A nanobody against a Kineococcus peroxiredoxin, one substitution at a time

Our target is the thioredoxin-dependent peroxiredoxin from Kineococcus, and the stretch used here may be one domain of it: MRELGRHAHDHAQERAPLNLEVGDGFPVPDTVLADQHGDRLALRELWEQGPVLLVCVPAAFSTHCTAELGALAFEIDRFDDAGVQLAALSCDPVPALRAWGEDRVYPFPLLSDFWPHGQVSRALGAFDAELGVAQRLSLLVADGVVRWTLRGQAGAPRSLKAHLAALEV
The binder is a nanobody, numbered straight through from its first residue, and it began as: QVQLVESGGALVQPGGSLRLSCAASGFTLRFRKTRWYRQAPGKEREWVAGMEPYNGVTSYEDSVKGRFTISRDDARNTVYLQMNSLKPEDTAVYYCNVKQGRDYWGQGTQVTVSS

Structure prediction before any mutation:
């Protein structure tokens, strides 16, 4: 008993958030996801070929997600020069990602975390259970573990400058 | 281990065509920007054509636009350079290139355009 309602573990002053804390050294699941074309891609296939900046986004076609990915796409040469791959992840189904990718011609995969719903996002602490979407979290993954993160602020896109900091790691 | 192997270089007459191949192992070409370069004797290596990762958008040096076409076969993990309307000034060793934290090059393949 001790606590209000839905919280099972706390004293008021010492309660930690229920969110999973992801940071340097956090293991990334080797999960197979569909990309925007319906092709299956194991996350291991990406990081075995060098570091990958995995950009989690809440929704295809949203203004902020499109601005974020558009800026990354425009500067793809900077990431390529540094040997860093890009991939986006959202809980949208493949047909939505296909339409979005055809509209924008992104030079990286758009990975579907739709089913099981949010499986990878949950494992990475990047799932918003109230909205049922991925959070704005970017992770640099090397050798199957996280090396760097960038968490988006409410109501604002992650800037290109902030993402470019991943290249200094 | 990354390895790039070019092939298809030959002696051809001016106006002829040639198709170069670059087979890759140790990585997946689709996820990297791929490039063709060439180097004539006594000159610096120069960029010829490139292809963006994943979406396959292409770009070309002005002197080869309309004559050369870069393409990629993801199933064979191979990038190609189709060269048409060849000129003596296209004579060079042709290299494919990928970056993976540093530049990787093949051994090159010789193209000679001569009467």
């Amino acid at each position: 008993m001790r606590e209000l309602g839905r919280h099972a573990h706390d004293h008021a002053q010492e309660r930690a958030p229920l969110n999973l804390e992801v940071g340097d050294g956090f293991p990334v699941p080797d999960t197979v996801l569909a990309d925007q074309h319906g092709d299956r891609l194991a996350l291991r296939e990406l990081w075995e070929q060098g570091p990958v900046l995995l950009v989690c986004v809440p929704a295809a076609f949203s203004t902020h997600c499109t601005a974020e990915l558009g800026a990354l796409a425009f500067e793809i040469d900077r990431f390529d020069d540094a040997g860093v791959q890009l991939a986006a992840l959202s809980c949208d189904p493949v047909p939505a990602l296909r339409a979005w990718g055809e509209d924008r011609v992104y030079p990286f995969p758009l990975l579907s975390d739709f089913w099981p719903h949010g499986q990878v996002s949950r494992a990475l602490g990047a799932f918003d259970a109230e909205l049922g979407v991925a959070q704005r979290l970017s992770l640099l993954v090397a050798d199957g573990v996280v090396r760097w993160t960038l968490r988006g602020q409410a109501g604002a896109p992650r800037s290109l400058k902030a993402h470019l900091a991943a290249l200094e790691v | 281990q990354v390895q790039l192997v070019e092939s298809g270089g030959a002696l051809v007459q001016p106006g002829g065509s040639l198709r170069l191949s670059c087979a890759a192992s140790g990585f997946t070409l689709r996820f990297r920007k791929t490039r063709w370069y060439r180097q004539a004797p006594g000159k610096e290596r120069e960029w010829v054509a490139g292809m963006e990762p994943y979406n396959g958008v292409t770009s070309y040096e002005d002197s080869v636009k309309g004559r050369f076409t870069i393409s990629r076969d993801d199933a064979r993990n191979t990038v190609y350079l189709q060269m048409n309307s060849l000129k003596p000034e296209d004579t060079a060793v042709y290299y494919c290139n990928v970056k993976q934290g540093r530049d990787y090059w093949g051994q090159g393949t010789q193209v000679t355009v001569s009467s």
Everything I say about structure and binding comes from computation; none of it was measured.

The first step was N55W, in CDR2. Taken alone, the N55W variant is predicted to bind the target far less tightly than the starting sequence, which therefore stayed as the working design. In the starting model, binder N55 hydrogen-bonds to the backbone of target V105 and rests against V105, Y106 and P107. With W55, the modelling gave no placement we could trust. Tryptophan is bulky and mostly nonpolar, so it is probably a poor stand-in for a compact amide here.

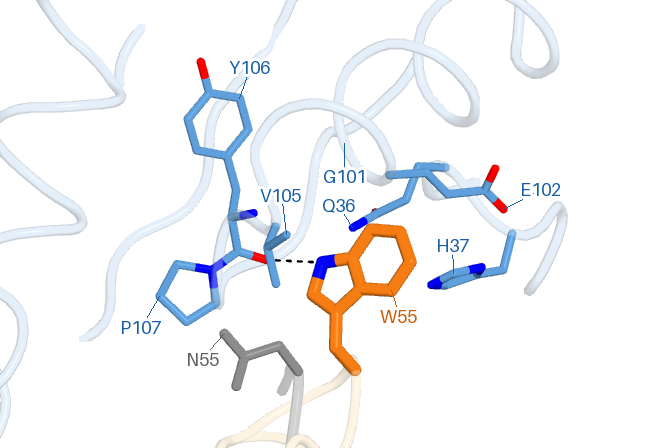
Close-up of N55W, with the old side chain in gray, the new one in orange and target residues, including V105, Y106 and P107, in blue. The close-ups each come from a single predicted structure, whose polar contacts are dashed; the text follows the consensus of the predictions, so the two can differ.

Next came R32N, in CDR1. The variant was built from the working design, and toward the target it is predicted to be the weaker binder, by a plain margin. The working design did not change. R32 hydrogen-bonds to the backbone of target Q49 and G83 and lies along Q85. N32 only grazes Q49. Asparagine is shorter and uncharged, which may be why it cannot hold those contacts.

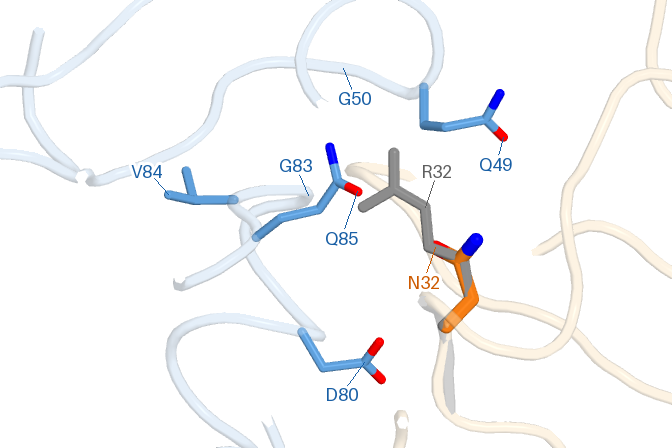
Close-up of R32N, with target residues Q49, G83 and Q85 among those drawn.

We then went back to CDR2 for N55M. This substitution is predicted to make binding much weaker, so it was not carried forward. M55 does find neighbors: it leans on target H37, E102 and V105. But the hydrogen bond to the V105 backbone is gone, and methionine's nonpolar side chain has no good way to replace it, which is a likely part of the loss. Contacts in CDR1 went too, including the salt bridge between binder R35 and target D80.

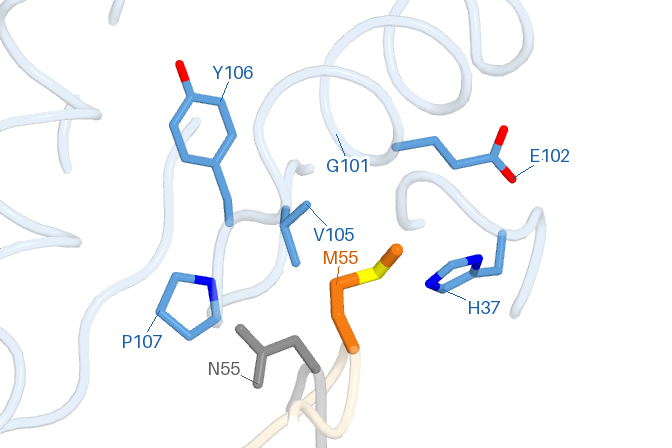
Close-up of N55M, with target residues H37, E102, V105, Y106 and P107 among those drawn.

The next step paired R32Q, in CDR1, with G101K, in CDR3. We evaluated the two together, and this binder is predicted to bind much more weakly than the working design, which stayed in place. Q32 hydrogen-bonds to target Q85, but the arginine's bonds to the backbone of Q49 and G83 are lost. At 101, a glycine that had only light contact with target A82 and G83 became a lysine lying against P51. Elsewhere, R35 again lost its salt bridge with D80. Glutamine is polar but carries no charge, so it may be only a partial substitute for R32; how much of the damage belongs to K101, this pair cannot say.

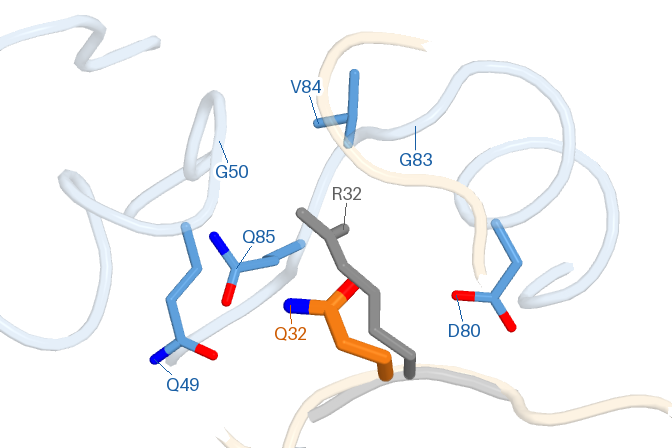
Close-up of R32Q, with target residues Q49, G83 and Q85 among those drawn.

Then came another pair, F31N in CDR1 and G101A in CDR3. Taken together, they are predicted to bind the target far less tightly than the working design, and neither was kept. F31 sits against target L41 and L46, two greasy side chains. For the double variant, the model offered no reliable arrangement, so there are no new contacts to read. Putting a polar amide where a phenylalanine met leucines is a plausible reason, but the pair alone does not separate it from the change at 101.

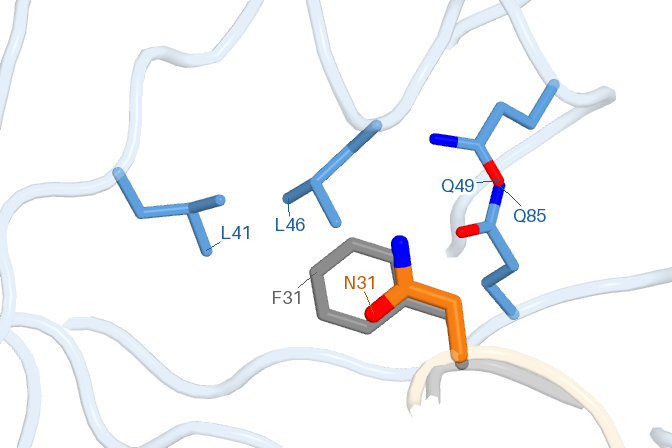
Close-up of F31N, laid onto the earlier design's pose, with target residues L41, L46, Q49 and Q85.

K33Q, in CDR1, and Y54L, in CDR2, were tried together next. The variant was built from the working design, and toward the target it is predicted to be much the weaker binder. The working design stood. K33 had a salt bridge with target D77, a backbone hydrogen bond to D80 and packing against D80; Q33 has no lasting contact with the target. Y54 had hydrogen-bonded to D35 and covered Q36, H37, P107, F108 and P109; L54 touches only D35, H37 and P109. The whole binder also shifted in the model. Glutamine cannot form a salt bridge and leucine has no hydroxyl, so both changes may have cost something, in shares we cannot assign.

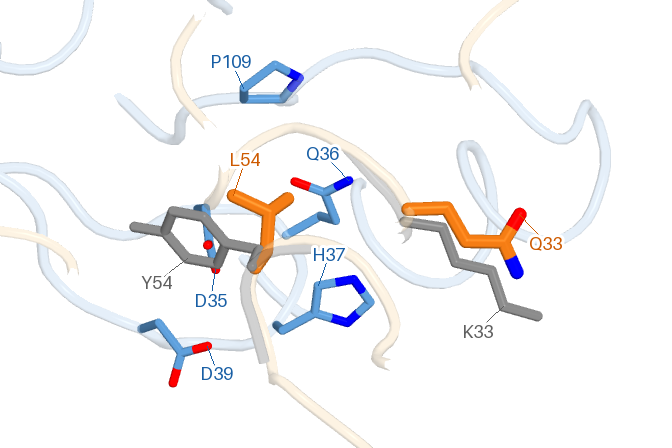
Close-up of Y54L and K33Q, with the old binder laid onto the new pose and target residues D35, Q36, H37, D39 and P109.

The following step was F31N by itself. It is predicted to make binding much weaker, and the working design was unchanged. This isolates what the earlier pair could not: the loss of F31 is enough for a large predicted drop, with or without a change at 101. Again the model reached no dependable placement. The simplest inference is that target L41 and L46 want a nonpolar partner, and asparagine is not one.

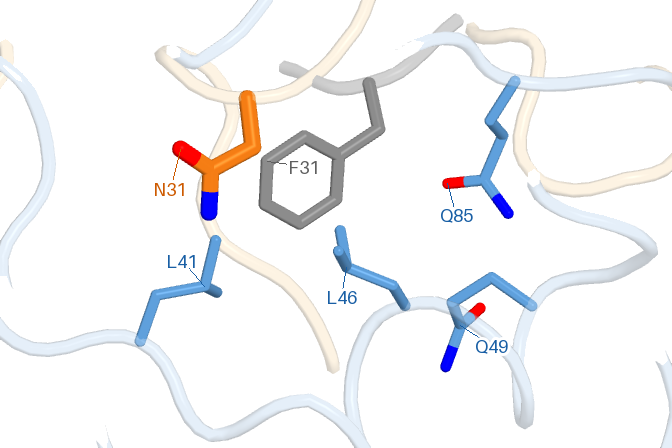
Close-up of F31N, with target residues L41, L46, Q49 and Q85.

Next we evaluated R35N, in CDR1, together with G101D, in CDR3. This binder is predicted to bind much more weakly than the working design, and it was set aside. R35 makes salt bridges with target D80 and D81, while G101 lies lightly near A82 and G83. The double variant gave no trustworthy pose. One substitution removes a positive charge and the other adds a negative one close to an acidic stretch, so repulsion is a reasonable suspicion, though the two effects cannot be told apart.

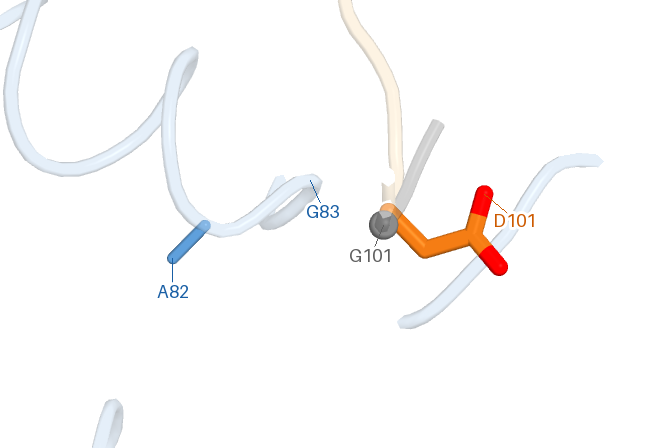
Close-up of G101D, laid onto the earlier design's pose, with target residues A82 and G83.

R30N, also in CDR1, came next. Taken alone, the R30N variant is predicted to bind the target far less tightly than the working design, which was retained. R30 forms a salt bridge with target D35. Asparagine has no charge to offer that aspartate, and this probably matters, but the model settled on no clear pose to show what N30 does instead.

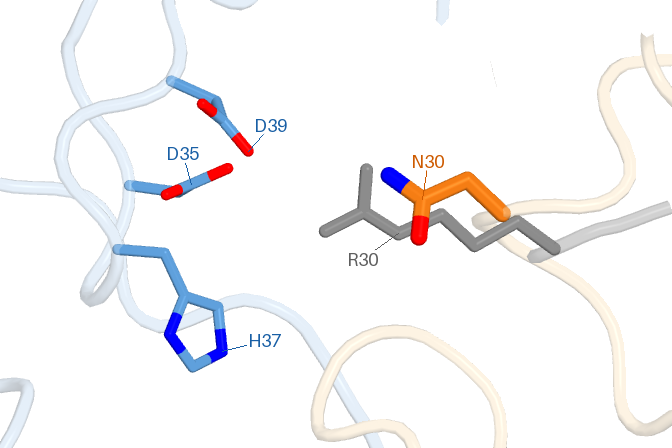
Close-up of R30N, with target residues D35, H37 and D39.

We then combined F31D, in CDR1, with Y54F, in CDR2. The variant was built from the working design, and toward the target it is predicted to be much the weaker binder. Nothing was carried forward. F31 had its leucine neighbors, and Y54 its hydrogen bond to D35 and its packing along P107 to P109. The model could not place the double variant with confidence. A charged aspartate facing L41 and L46 is an obvious suspect, given what F31N did alone; the cost of losing only the tyrosine hydroxyl stays hidden.

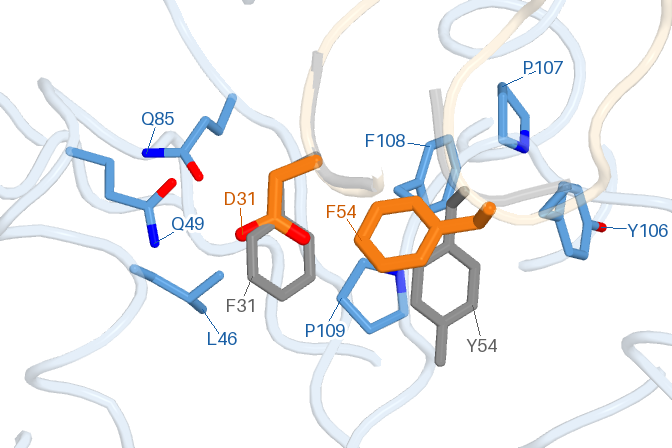
Close-up of Y54F and F31D, laid onto the earlier design's pose, with target residues L46, Q85, P107, F108 and P109 among those drawn.

Y54M tested the same CDR2 position alone. It is predicted to make binding weaker, plainly so, and the working design held. M54 still rests on target P107, F108 and P109, but it gives up the hydrogen bond to D35 and the contacts with Q36 and H37. Methionine can supply nonpolar contact but not a hydroxyl, which may explain the drop. Binder K33 also lost its contacts with D80.

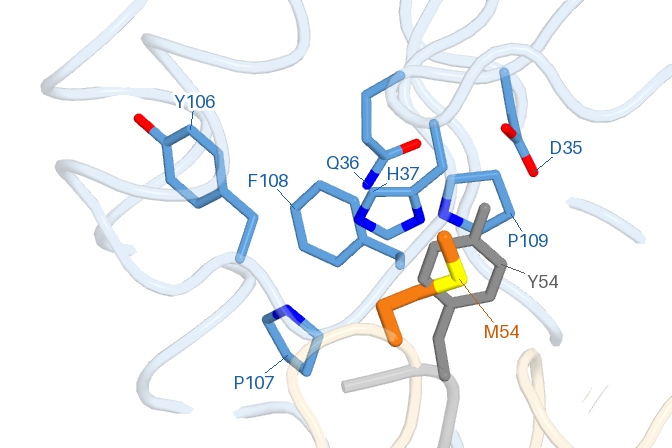
Close-up of Y54M, with target residues D35, Q36, H37, P107, F108 and P109 among those drawn.

The next step joined T28L, in CDR1, to P53V, in CDR2. We evaluated the pair, and this binder is predicted to bind more strongly than the working design, by a plain margin. Both substitutions were carried forward. Position 28 kept its backbone hydrogen bond to target Q49, while the threonine side chain's hydrogen bond there gave way to leucine packing. P53 had touched only I76; V53 reaches I76, D80 and P107. The backbone of G101 now pairs with that of target D81. There were costs, as R32 lost contacts with G83 and Q85, and binder E52 sits near the like-charged D77. Broader nonpolar contact from V53 may have helped, but the pair does not divide the credit.

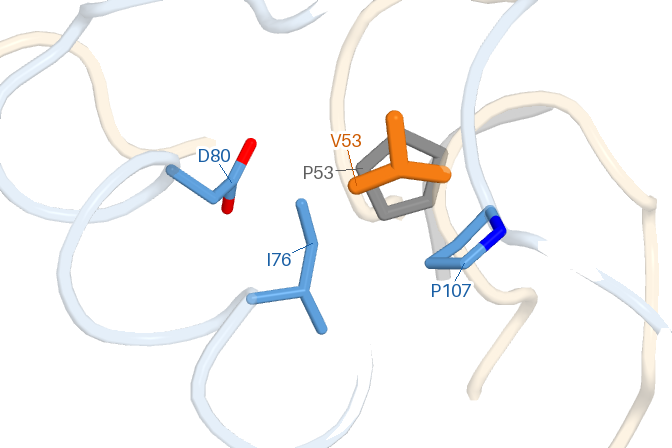
Close-up of P53V, with target residues I76, D80 and P107.

On this new working design we tried G101S, in CDR3. Taken alone, the G101S variant is predicted to bind the target far less tightly, so the working design stayed put. The backbone hydrogen bond between G101 and D81 disappeared, the binder took up a different pose, and S101 merely brushes target F74 and D77. Serine is small, but it is still larger than glycine, and there may be no room for even that much.

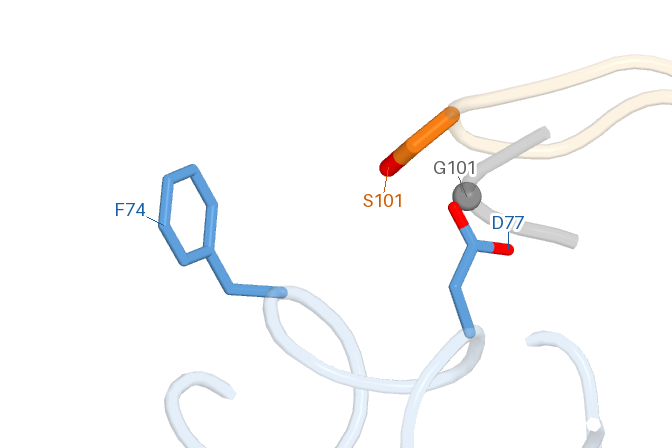
Close-up of G101S, with the old binder laid onto the new pose and target residues F74 and D77.

R35F, in CDR1, and Y54H, in CDR2, followed as a pair. The variant was built from the working design, and toward the target it is predicted to be the weaker binder, again by a plain margin. It was dropped. F35 has no stable contact with the target, where R35 had salt bridges with D80 and D81. H54 hydrogen-bonds to E102 and leans on it, leaving D35 and the P107 to P109 stretch. The pose changed as well. Phenylalanine cannot answer two aspartates with a charge, which is one likely cost, but the histidine's share is unknown.

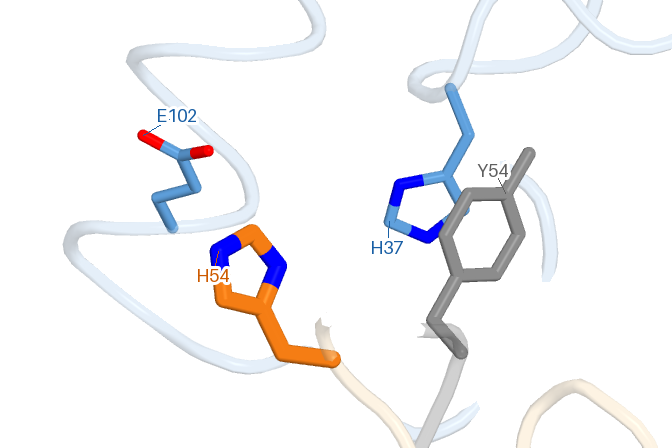
Close-up of Y54H, with the old binder laid onto the new pose and target residues H37 and E102.

Y54W took the tyrosine position alone once more. It is predicted to make binding weaker, to a plain degree, and the working design remained. W54 keeps the packing on P107, F108 and P109 and adds a backbone hydrogen bond to H37, yet the bond to D35 is gone. So an aromatic ring alone does not seem to be enough; the tyrosine's hydroxyl probably counts too. Salt bridges from R30 to D39 and from R35 to D80 were also lost.

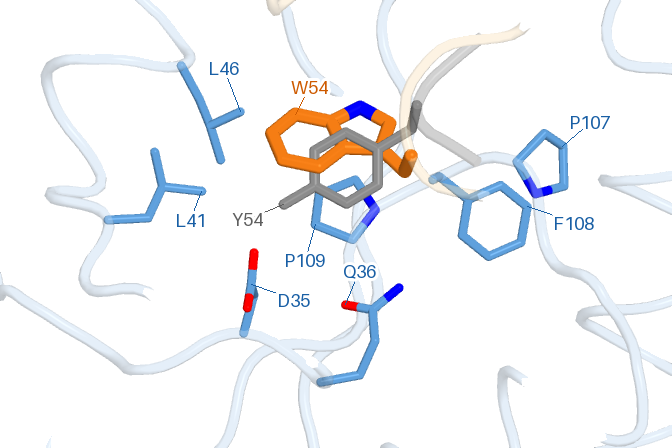
Close-up of Y54W, with target residues D35, Q36, L41, L46, P107, F108 and P109.

Next we evaluated Q100M, in CDR3. This binder is predicted to bind more strongly than the working design, by a plain margin, and M100 was carried forward. The contacts do not explain it. Q100 had hydrogen-bonded to the backbone of target Q49; M100 has only slight contact with D80, D81, A82 and G83. Two salt bridges, R35 with D80 and K99 with D81, went missing as well.

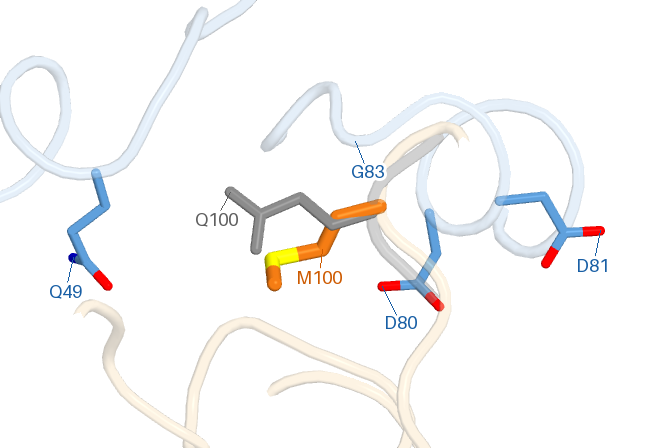
Close-up of Q100M, with target residues Q49, D80, D81 and G83.

Then came L28S, back in CDR1. Taken alone, the L28S variant is predicted to bind the target about as tightly as the working design, so L28 was kept. S28 retains the backbone hydrogen bond to Q49 and loses the leucine's packing on it. R30 also lost its salt bridge with D35. The likely reading is that the backbone contact, which either side chain allows, matters more at 28 than the side chain itself.

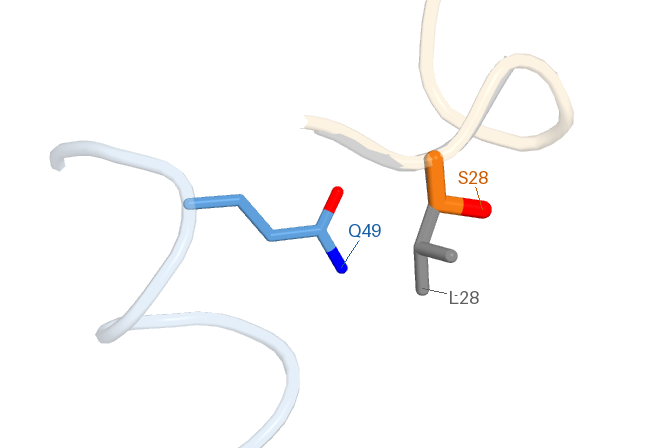
Close-up of L28S, with target residue Q49.

The best design, then, carries T28L, P53V and Q100M, and it is predicted to bind far more strongly than the starting sequence: QVQLVESGGALVQPGGSLRLSCAASGFLLRFRKTRWYRQAPGKEREWVAGMEVYNGVTSYEDSVKGRFTISRDDARNTVYLQMNSLKPEDTAVYYCNVKMGRDYWGQGTQVTVSS

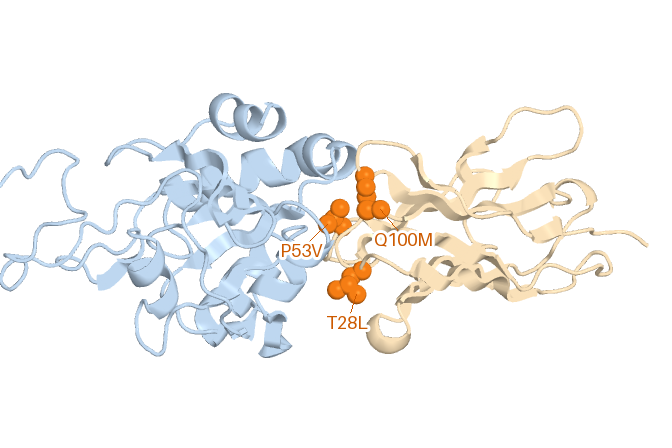
The whole final complex, with the target in pale blue, the binder in pale orange and the side chains that differ from the start as orange spheres.

So what does this target want from a binder? The predictions favor positive charge in CDR1, facing the target's aspartates. R30 answers D35 and D39, and losing it alone was costly. K33 with D77, and R35 with D81, look similar, but they were only ever changed alongside something else. R32 is better left as arginine, since both shorter, uncharged replacements did worse, one of them in a pair. Between these charges, F31 should stay nonpolar against L41 and L46.

In CDR2, the predictions favor tyrosine at 54, which offers both a ring for P107, F108 and P109 and a hydroxyl for D35; methionine and tryptophan each kept the packing, lost that bond and fell behind. N55 should remain a small amide that can reach the V105 backbone. Valine at 53 is promising, though it was tested only together with T28L. Position 28 seems tolerant, at least between leucine and serine.

In CDR3, keep glycine at 101: serine alone was costly, and the larger or charged side chains failed in company. Methionine at 100 is favored for reasons the model does not show. Above all, avoid polar or acidic side chains opposite the leucines, and avoid giving up positive charge beside the aspartates.